Student: A tyrosine on one of the target's helices is ringed by the nanobody's aromatic side chains. What are the two proteins?
The target sequence: MSFSYHIVIPARFDSQRLPGKPLLDIAGKPLIQRVYECAQQSDADSITVATDNQEIFDRVEAFRGVVYMTRKDHLSGTDRVAEATQLLGLAEDALVLNLQGDEPLISPVLINQVAQALVNAPDVMISSACCPIESLAEYQDPNVVKVVRNQRRLAAYFSRAPIPWIRDEGSSDRSGMRWSDAYRHLGIYAYRVGYLTRFCELPPAPTELTEKLEQLRALWYGDAIMVCDAKEIPGPGVDTAQDLRRVVEYFESLPAQIDKND
The starting nanobody: EVQLQESGGGLVQAGGSLRLSCAASGRTFSIFAMGWFRQAPGKEREFVAEIFVGLGGTYYADSVKGRFTISRDNAKNTVYLQMNSLKPEDTAVYYCAAAGPYSWEYAYWGQGTQVTVSS

Predicted complex (target, then binder):
Amino acid sequence: MSFSYHIVIPARFDSQRLPGKPLLDIAGKPLIQRVYECAQQSDADSITVATDNQEIFDRVEAFRGVVYMTRKDHLSGTDRVAEATQLLGLAEDALVLNLQGDEPLISPVLINQVAQALVNAPDVMISSACCPIESLAEYQDPNVVKVVRNQRRLAAYFSRAPIPWIRDEGSSDRSGMRWSDAYRHLGIYAYRVGYLTRFCELPPAPTELTEKLEQLRALWYGDAIMVCDAKEIPGPGVDTAQDLRRVVEYFESLPAQIDKND
Amino acid sequence: EVQLQESGGGLVQAGGSLRLSCAASGRTFSIFAMGWFRQAPGKEREFVAEIFVGLGGTYYADSVKGRFTISRDNAKNTVYLQMNSLKPEDTAVYYCAAAGPYSWEYAYWGQGTQVTVSS
């Protein structure tokens, strides 16, 4: 039995570090087009950009992508995705994947995997992914979100703190098995559409506000998140001017035949 | 942790060739990019060449383009730098570096290997 799911890419103009980030040129194509083309390699039934900005809207139309105008007053990309599911008329039992607009090296395999994880867990409303922590520095980095899961791979907690705590006296840097018990969360999510609407109406949770981690809202209200083991690790995202220079170098390095239909 | 070990440095006459190798060990399946940097005495470390894992795209500093070739052995997690038409200006310690999949920045560095080009 095949299943269907829909990708929505939220994109807003404002970015603190890179103004107009979705429109920035990446070796001849805007960042949003690079992300859209990655999504096109997935098994998704539809791909839609949701934006509050006419320039982004026009640029997506220019490369023949599907785009909808959404309200300017959304507080999060997740709220924008929820509006887009309503504009698209998606059924409450349909699946939607929120794909960040700044990940031009996201894996289509990972996208399909996260959607499949939600299909395989009918009592769960959200799915995401993780991969093993590979160094002490990664484990301790507050910009890396750690996830602890139960035996069913349901999230027990997400934190910027180093969890699970490694109780080992006399060592702060170990190669081997200790890091294999800690997992890095990957910020890709699939939702059931009906749940996503309700999720966005729930008040923000205290732990969500403390950690600056939106997914903790679900855990606070007793909703489960399936977190699969990523089959492919995505490449780096784009957040800073240095990231932009490096991603341009990456795409300039690729053979010209990759771009035959664009 | 990823560990990098360079080899293949040495003394060569101008116009000659050398091939550097960099073997990556440890958690190598998480490497996104590998590259070569060099540092001449009294100068800052400078970029030479890089290769991205997967699609195999390469990028070169202008000073070495056309003379140096970076390549990767997919099976061994080993990167090579073939250096042809060497000049005295290429004399430096050559460092292998690697980046993981989460950052564009090189976080892992080898010990370096000396390349000396005599005139």
């Amino acid at each position: 039995m095949s299943f269907s799911y829909h990708i929505v890419i939220p994109a807003r103009f404002d970015s603190q570090r890179l103004p107009g980030k979705p429109l920035l040129d990446i070796a001849g194509k805007p960042l949003i087009q690079r992300v859209y083309e990655c999504a096109q390699q997935s098994d998704a039934d539809s791909i839609t950009v949701a934006t509050d900005n006419q320039e982004i809207f026009d640029r997506v139309e220019a490369f023949r992508g599907v785009v909808y105008m959404t309200r300017k007053d959304h507080l999060s990309g997740t709220d924008r995705v929820a509006e887009a599911t309503q504009l698209l008329g998606l059924a409450e039992d349909a699946l939607v994947l929120n794909l960040q607009g700044d990940e031009p090296l996201i894996s289509p395999v990972l996208i399909n995997q996260v959607a499949q994880a939600l299909v395989n867990a009918p009592d769960v409303m959200i799915s995401s992914a993780c991969c093993p922590i590979e160094s002490l520095a990664e484990y301790q980095d507050p910009n890396v979100v750690k996830v602890v899961r139960n035996q069913r791979r349901l999230a027990a907690y997400f934190s910027r703190a180093p969890i699970p705590w490694i109780r080992d006296e006399g060592s702060s840097d170990r190669s081997g098995m200790r890091w294999s018990d800690a997992y890095r969360h990957l910020g890709i999510y699939a939702y059931r559409v009906g749940y996503l609407t309700r999720f966005c109406e729930l008040p923000p949770a205290p732990t969500e506000l403390t950690e600056k981690l939106e997914q903790l809202r679900a855990l606070w209200y007793g909703d489960a998140i399936m977190v699969c083991d990523a089959k492919e690790i995505p490449g780096p995202g784009v957040d800073t001017a240095q990231d932009l220079r490096r991603v341009v170098e990456y795409f300039e390095s690729l053979p010209a035949q990759i771009d035959k239909n664009d | 942790e990823v560990q990098l070990q360079e080899s293949g440095g040495g003394l060569v006459q101008a116009g000659g060739s050398l091939r550097l190798s960099c073997a990556a060990s440890g958690r190598t399946f998480s490497i996104f990019a590998m590259g070569w940097f060099r540092q001449a005495p009294g100068k800052e470390r400078e970029f030479v060449a890089e290769i991205f894992v997967g699609l195999g795209g390469t990028y070169y500093a202008d000073s070495v383009k056309g003379r140096f070739t970076i390549s990767r052995d997919n099976a061994k997690n080993t990167v090579y730098l073939q250096m042809n038409s060497l000049k005295p200006e290429d004399t430096a310690v050559y460092y292998c570096a690697a980046a993981g999949p989460y950052s564009w920045e090189y976080a892992y560095w080898g010990q370096g290997t000396q390349v000396t080009v005599s005139s």

Tutor: The target is 3-deoxy-manno-octulosonate cytidylyltransferase from Pseudomonadota, and that residue is its Tyr250. Numbering runs sequentially along each chain, with no antibody scheme. All structures and outcomes here are computed, with the modelled interface judged and nothing measured.

Student: What does arginine in place of the binder's Ser103, in CDR3, do?

Tutor: Predicted affinity decreases. Serine only grazes the target's Pro236, while arginine forms a salt bridge with Asp141. Despite some new packing elsewhere, the binder's Glu1 and Arg27 lose hydrogen bonds to the target's backbone, which may outweigh that bridge.

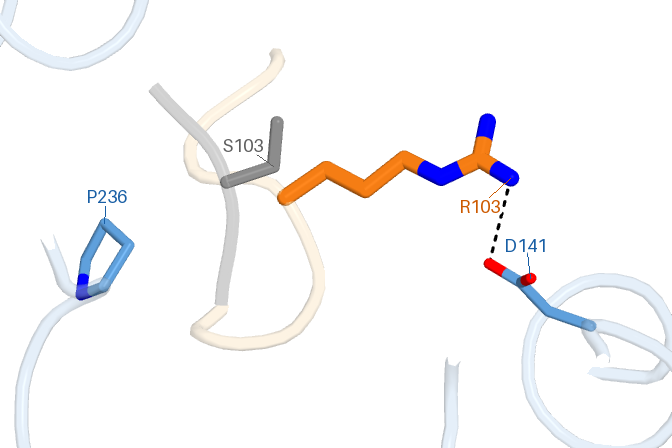
Arginine in place of Ser103 near Asp141 and Pro236, with the old side chain gray, the new one orange and target residues blue. These views use one predicted model apiece and draw its polar contacts as dashes; only those that persist from model to model count as bonds in the text.

Student: And leucine in place of Phe52, in CDR2?

Tutor: That is computed to be strongly unfavorable. Phenylalanine lies against the target's Tyr250 and Ser253, and with leucine no reliable binding arrangement emerges. The flat ring may matter beyond simply being hydrophobic.

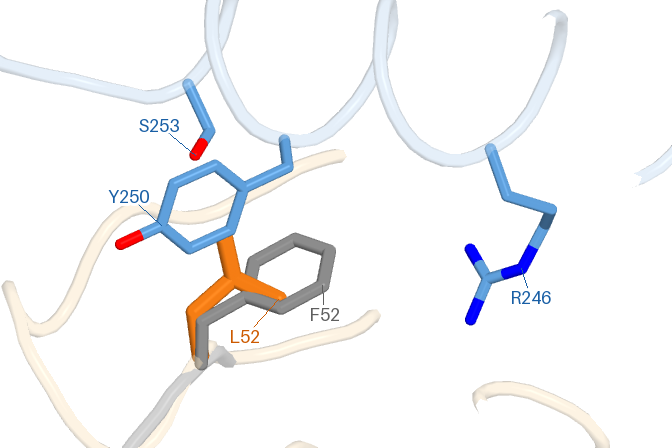
Leucine in place of Phe52, overlaid on the earlier design's pose, with the target's Arg246, Tyr250 and Ser253.

Student: What about leucine in place of Phe32, in CDR1?

Tutor: Predicted affinity is far lower. The ring nestles among the target's Leu105, Gly235, Pro236 and Tyr250. The leucine variant cannot be placed with confidence, perhaps because it fills that nonpolar space poorly.

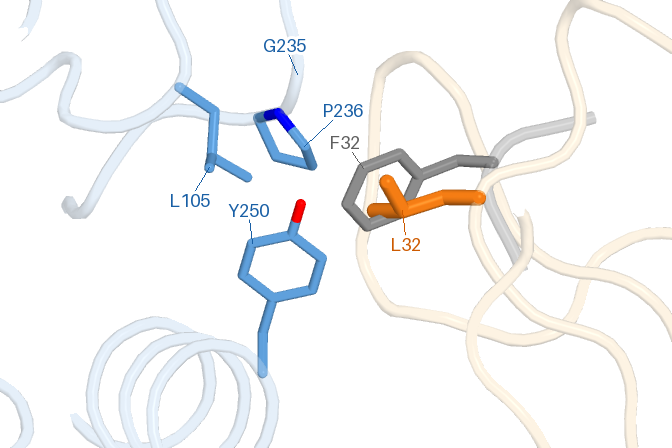
Leucine in place of Phe32, with the target's Leu105, Gly235, Pro236 and Tyr250.

Student: How does CDR2 take arginine in place of Gly54 together with valine in place of Leu55?

Tutor: The pair is predicted to stabilize the complex, and this becomes the working design. Glycine has no consistent partner, whereas arginine hydrogen-bonds to the backbone of the target's Ile233. Valine keeps leucine's contact with Leu254 and adds Tyr250. Either edit, or both, could be responsible.

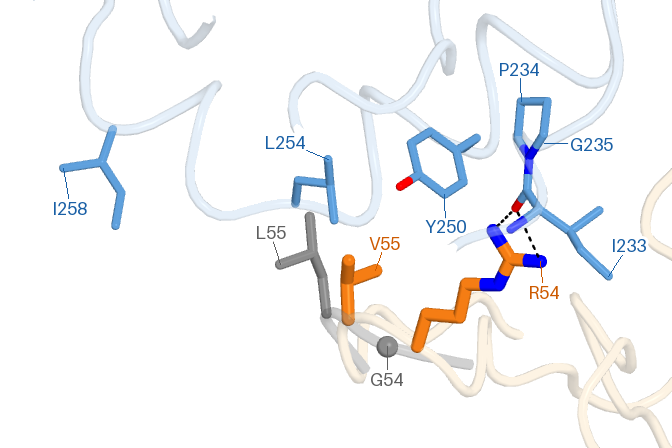
Arginine in place of Gly54 and valine in place of Leu55, with the target's Ile233, Tyr250 and Leu254.

Student: On that background, what of lysine in place of Trp104, in CDR3?

Tutor: It is predicted to destabilize the complex severely. Tryptophan rests against the target's Leu105, Pro236, Asp243, Arg246, Val247 and Tyr250. It also hydrogen-bonds to the Gly237 backbone and, through its own backbone, to Arg246. Lysine yields no dependable pose, and a thin, charged chain presumably suits this pocket badly.

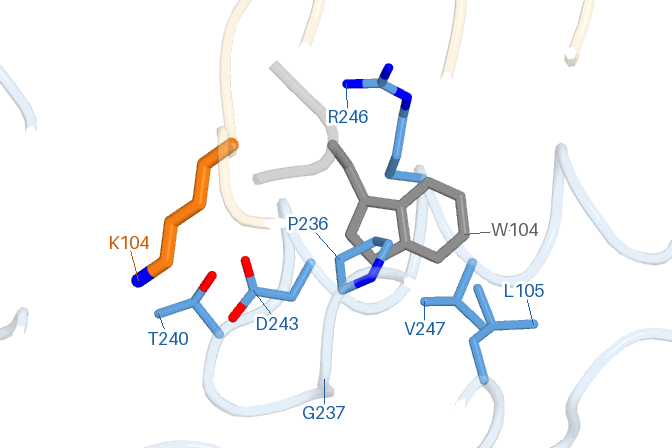
Lysine in place of Trp104, with the target's Leu105, Pro236, Gly237, Asp243, Arg246 and Val247.

Student: And leucine in place of Phe32, now with the edited CDR2?

Tutor: It is far inferior to the working design by the score. This time there is a pose, and leucine retains only Pro236 of the ring's partners, which supports the idea of an underfilled space. At the target's Glu134, the binder gains a salt bridge from Arg27 but loses a hydrogen bond from Ser30.

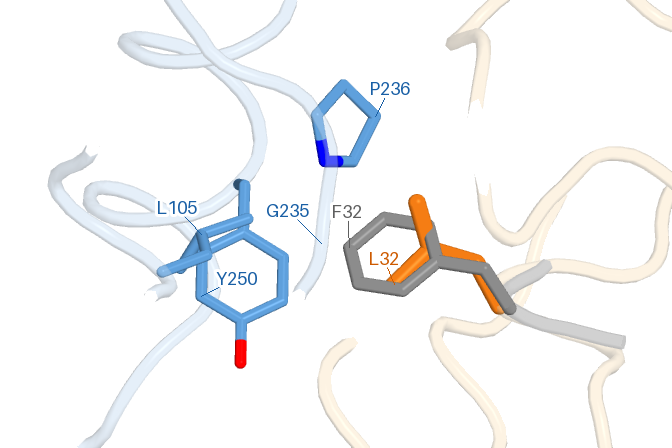
Leucine in place of Phe32, beside the target's Leu105, Gly235, Pro236 and Tyr250.

Student: What happens with tyrosine in place of Phe52?

Tutor: Predicted affinity is lower. Both rings meet the target's Tyr250 and Ser253, so the contacts don't explain the difference.

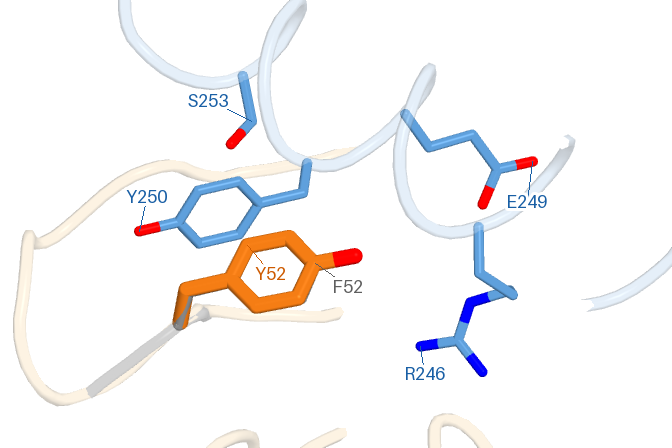
Tyrosine in place of Phe52, with the target's Glu249, Tyr250 and Ser253.

Student: How about aspartate in place of Tyr102, in CDR3?

Tutor: The edit is computed to be unfavorable. Tyrosine touches the target's Cys131, Arg184 and Ile233. Aspartate keeps only Arg184, and the salt bridge it forms there apparently fails to make up for the lost packing.

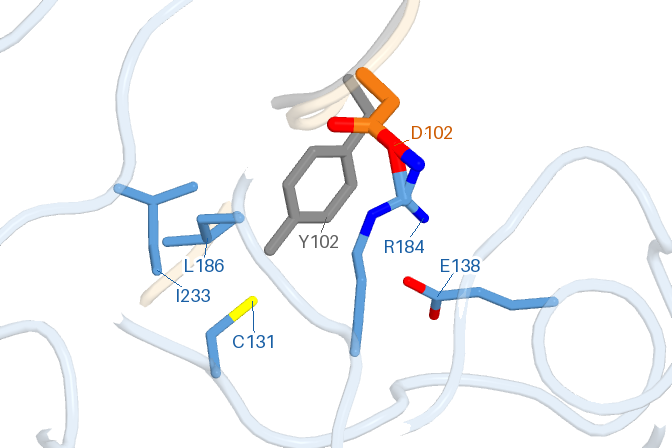
Aspartate in place of Tyr102, with the target's Cys131, Arg184 and Ile233.

Student: Suppose we put methionine in place of Phe32?

Tutor: Predicted affinity decreases sharply. Methionine reaches the target's Gly235, Pro236 and Tyr250 but misses Leu105, and the binder's Trp104 loses its hydrogen bond to Gly237. The rigid ring may both fill the space and help seat the tryptophan.

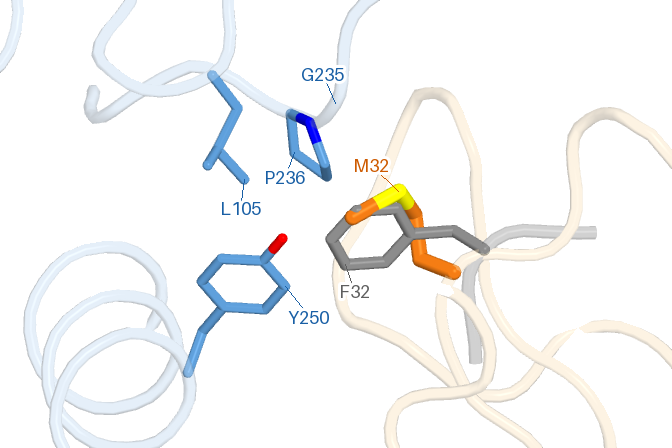
Methionine in place of Phe32, with the target's Leu105, Gly235, Pro236 and Tyr250.

Student: What comes of serine in place of Pro101, in CDR3?

Tutor: Predicted affinity increases, so serine joins the working design. Proline leans on the target's Ile233, while serine hydrogen-bonds to Arg184. The binder's Tyr102 also leaves Ile233, but its Glu1 and Arg27 now meet the target's Trp179, and Arg27 reaches Ser180 too. The gain could come from the polar contact, from this resettling, or from both.

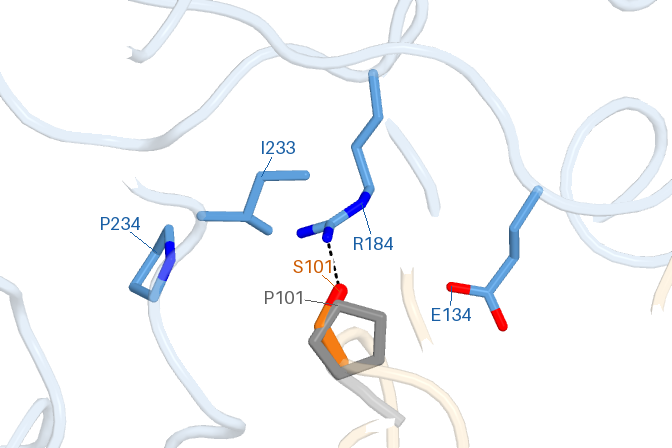
Serine in place of Pro101, with the target's Glu134, Arg184 and Ile233.

Student: And isoleucine in place of Trp104?

Tutor: That is far inferior by the score, and the model finds no trustworthy pose. Isoleucine is nonpolar, but it probably cannot span the target's pocket as tryptophan does, and its side chain offers Gly237 no hydrogen bond.

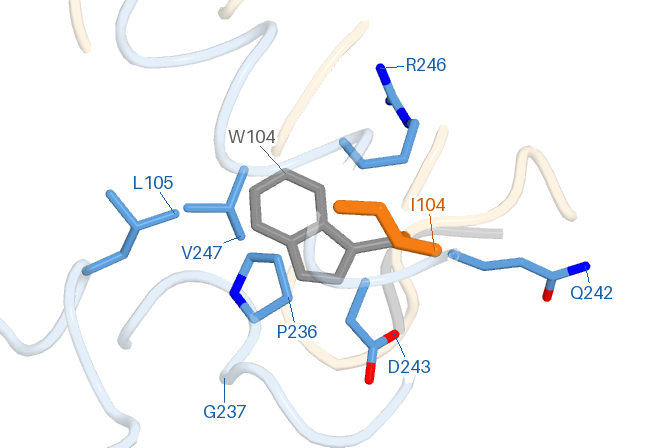
Isoleucine in place of Trp104, with the target's Leu105, Pro236, Gly237, Arg246 and Val247.

Student: What about serine in place of Tyr102 along with arginine in place of Ser103?

Tutor: Predicted affinity is essentially unchanged, and neither edit is kept. In the working design, tyrosine lies against the target's Glu138, Val144 and Arg184. Serine gives up Val144, stays against Arg184 and hydrogen-bonds to Glu138, while arginine again pairs with Asp141. Polar gains may balance lost packing, though the two edits cannot be separated here.

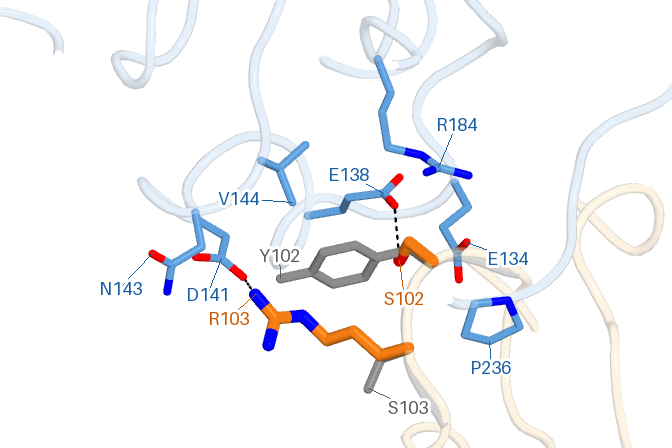
Serine in place of Tyr102 and arginine in place of Ser103, with the target's Glu138, Asp141, Val144 and Arg184.

Student: How does arginine in place of Phe32 fare?

Tutor: It is predicted to destabilize the complex greatly. Arginine hydrogen-bonds to the backbone of the target's Ile233 and still touches Gly235, but abandons Leu105, Pro236 and Tyr250. The binder's Arg27 also stops packing against Glu134. As with leucine and methionine, incomplete filling is the likely cost.

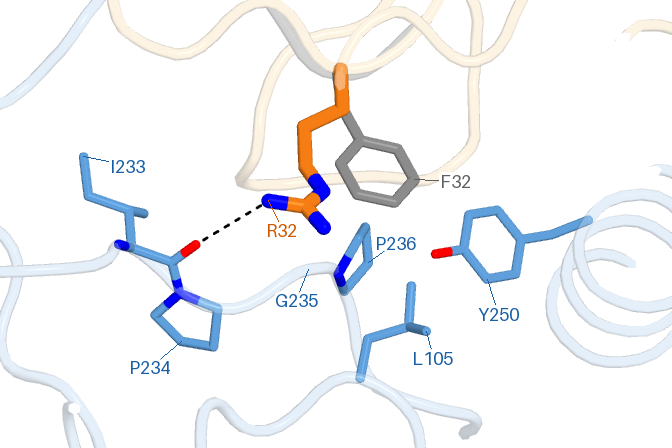
Arginine in place of Phe32, with the target's Leu105, Ile233, Gly235, Pro236 and Tyr250.

Student: And phenylalanine in place of Trp104 with glutamate in place of Tyr108, both in CDR3?

Tutor: Together they are computed to be unfavorable. Phenylalanine preserves most of tryptophan's contacts but loses the target's Tyr250 and the hydrogen bond to Gly237. Glutamate drops tyrosine's hydrogen bond to Glu134 and only brushes Ser135, although the binder's Glu1 gains a backbone hydrogen bond with Glu134. Either edit could account for the decline.

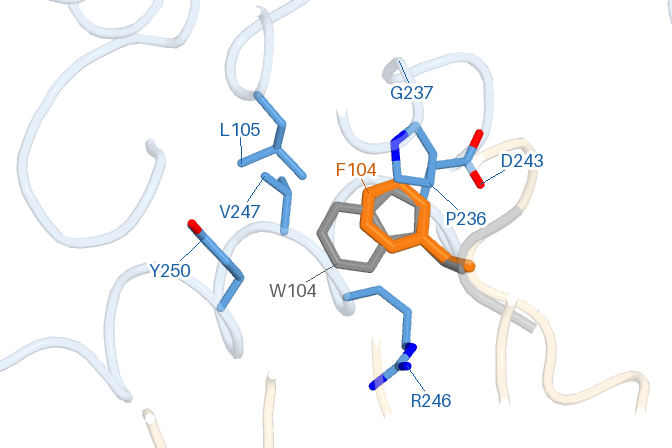
Phenylalanine in place of Trp104, with the target's Leu105, Pro236, Gly237, Arg246 and Tyr250.

Student: What does arginine in place of Tyr59, in CDR2, do?

Tutor: Predicted affinity is higher, and the working design takes it up. Tyrosine simply rests on the target's Glu249, whereas arginine keeps that contact and adds a salt bridge. This seems to outweigh sitting near the target's positive Arg246, as well as the binder's Phe52 losing touch with Glu249.

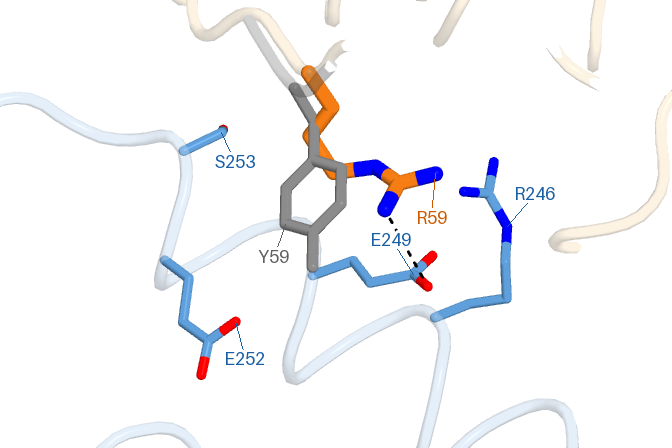
Arginine in place of Tyr59, with the target's Arg246 and Glu249.

Student: And arginine in place of Phe52?

Tutor: It is computed to be highly unfavorable. The ring's packing on the target's Tyr250 and Ser253 gives way to an uncertain pose, so there are no new contacts to interpret. A flexible, charged chain is presumably a poor substitute on this surface.

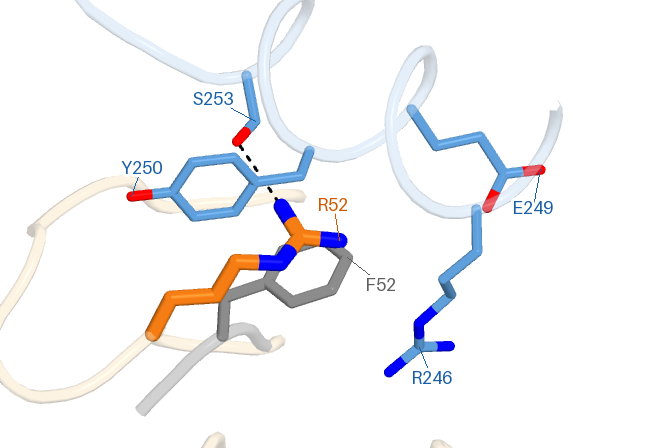
Arginine in place of Phe52, with the target's Arg246, Glu249, Tyr250 and Ser253.

Student: Which design comes out best overall?

Tutor: The one carrying Arg54, Val55, Arg59 and Ser101. Its predicted affinity is far higher than the starting nanobody's, and its interface is modelled with confidence.
Its sequence: EVQLQESGGGLVQAGGSLRLSCAASGRTFSIFAMGWFRQAPGKEREFVAEIFVRVGGTRYADSVKGRFTISRDNAKNTVYLQMNSLKPEDTAVYYCAAAGSYSWEYAYWGQGTQVTVSS

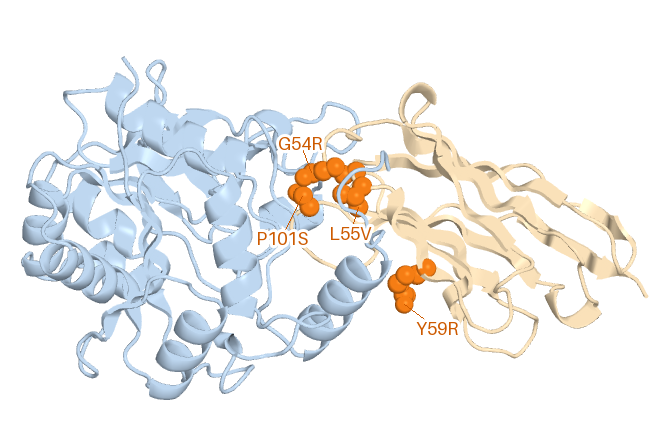
The whole final complex, with the target pale blue, the binder pale orange and the side chains that differ from the start as orange spheres.

Student: So what does this target want from a binder?

Tutor: The predictions favor an aromatic core around the target's Tyr250. That means the binder's Trp104 filling the pocket by Leu105, Pro236 and Val247 and bonding to Gly237, Phe32 covering the neighboring nonpolar patch, and Phe52 lying against Tyr250 and Ser253.

Around that core, they favor polar partners: the binder's Arg59 for the target's Glu249, and a small Ser101, which in the final model hydrogen-bonds to Glu134 and Arg184. The binder's Arg54 and Val55, reaching the Ile233 backbone and the Tyr250 and Leu254 surface, are supported only as a pair.

The predictions weigh against aliphatic or positively charged replacements for the core rings, and even against tyrosine at binder position 52. They also discourage adding a salt bridge at the expense of existing packing or hydrogen bonds, as with aspartate at binder position 102 or arginine alone at 103.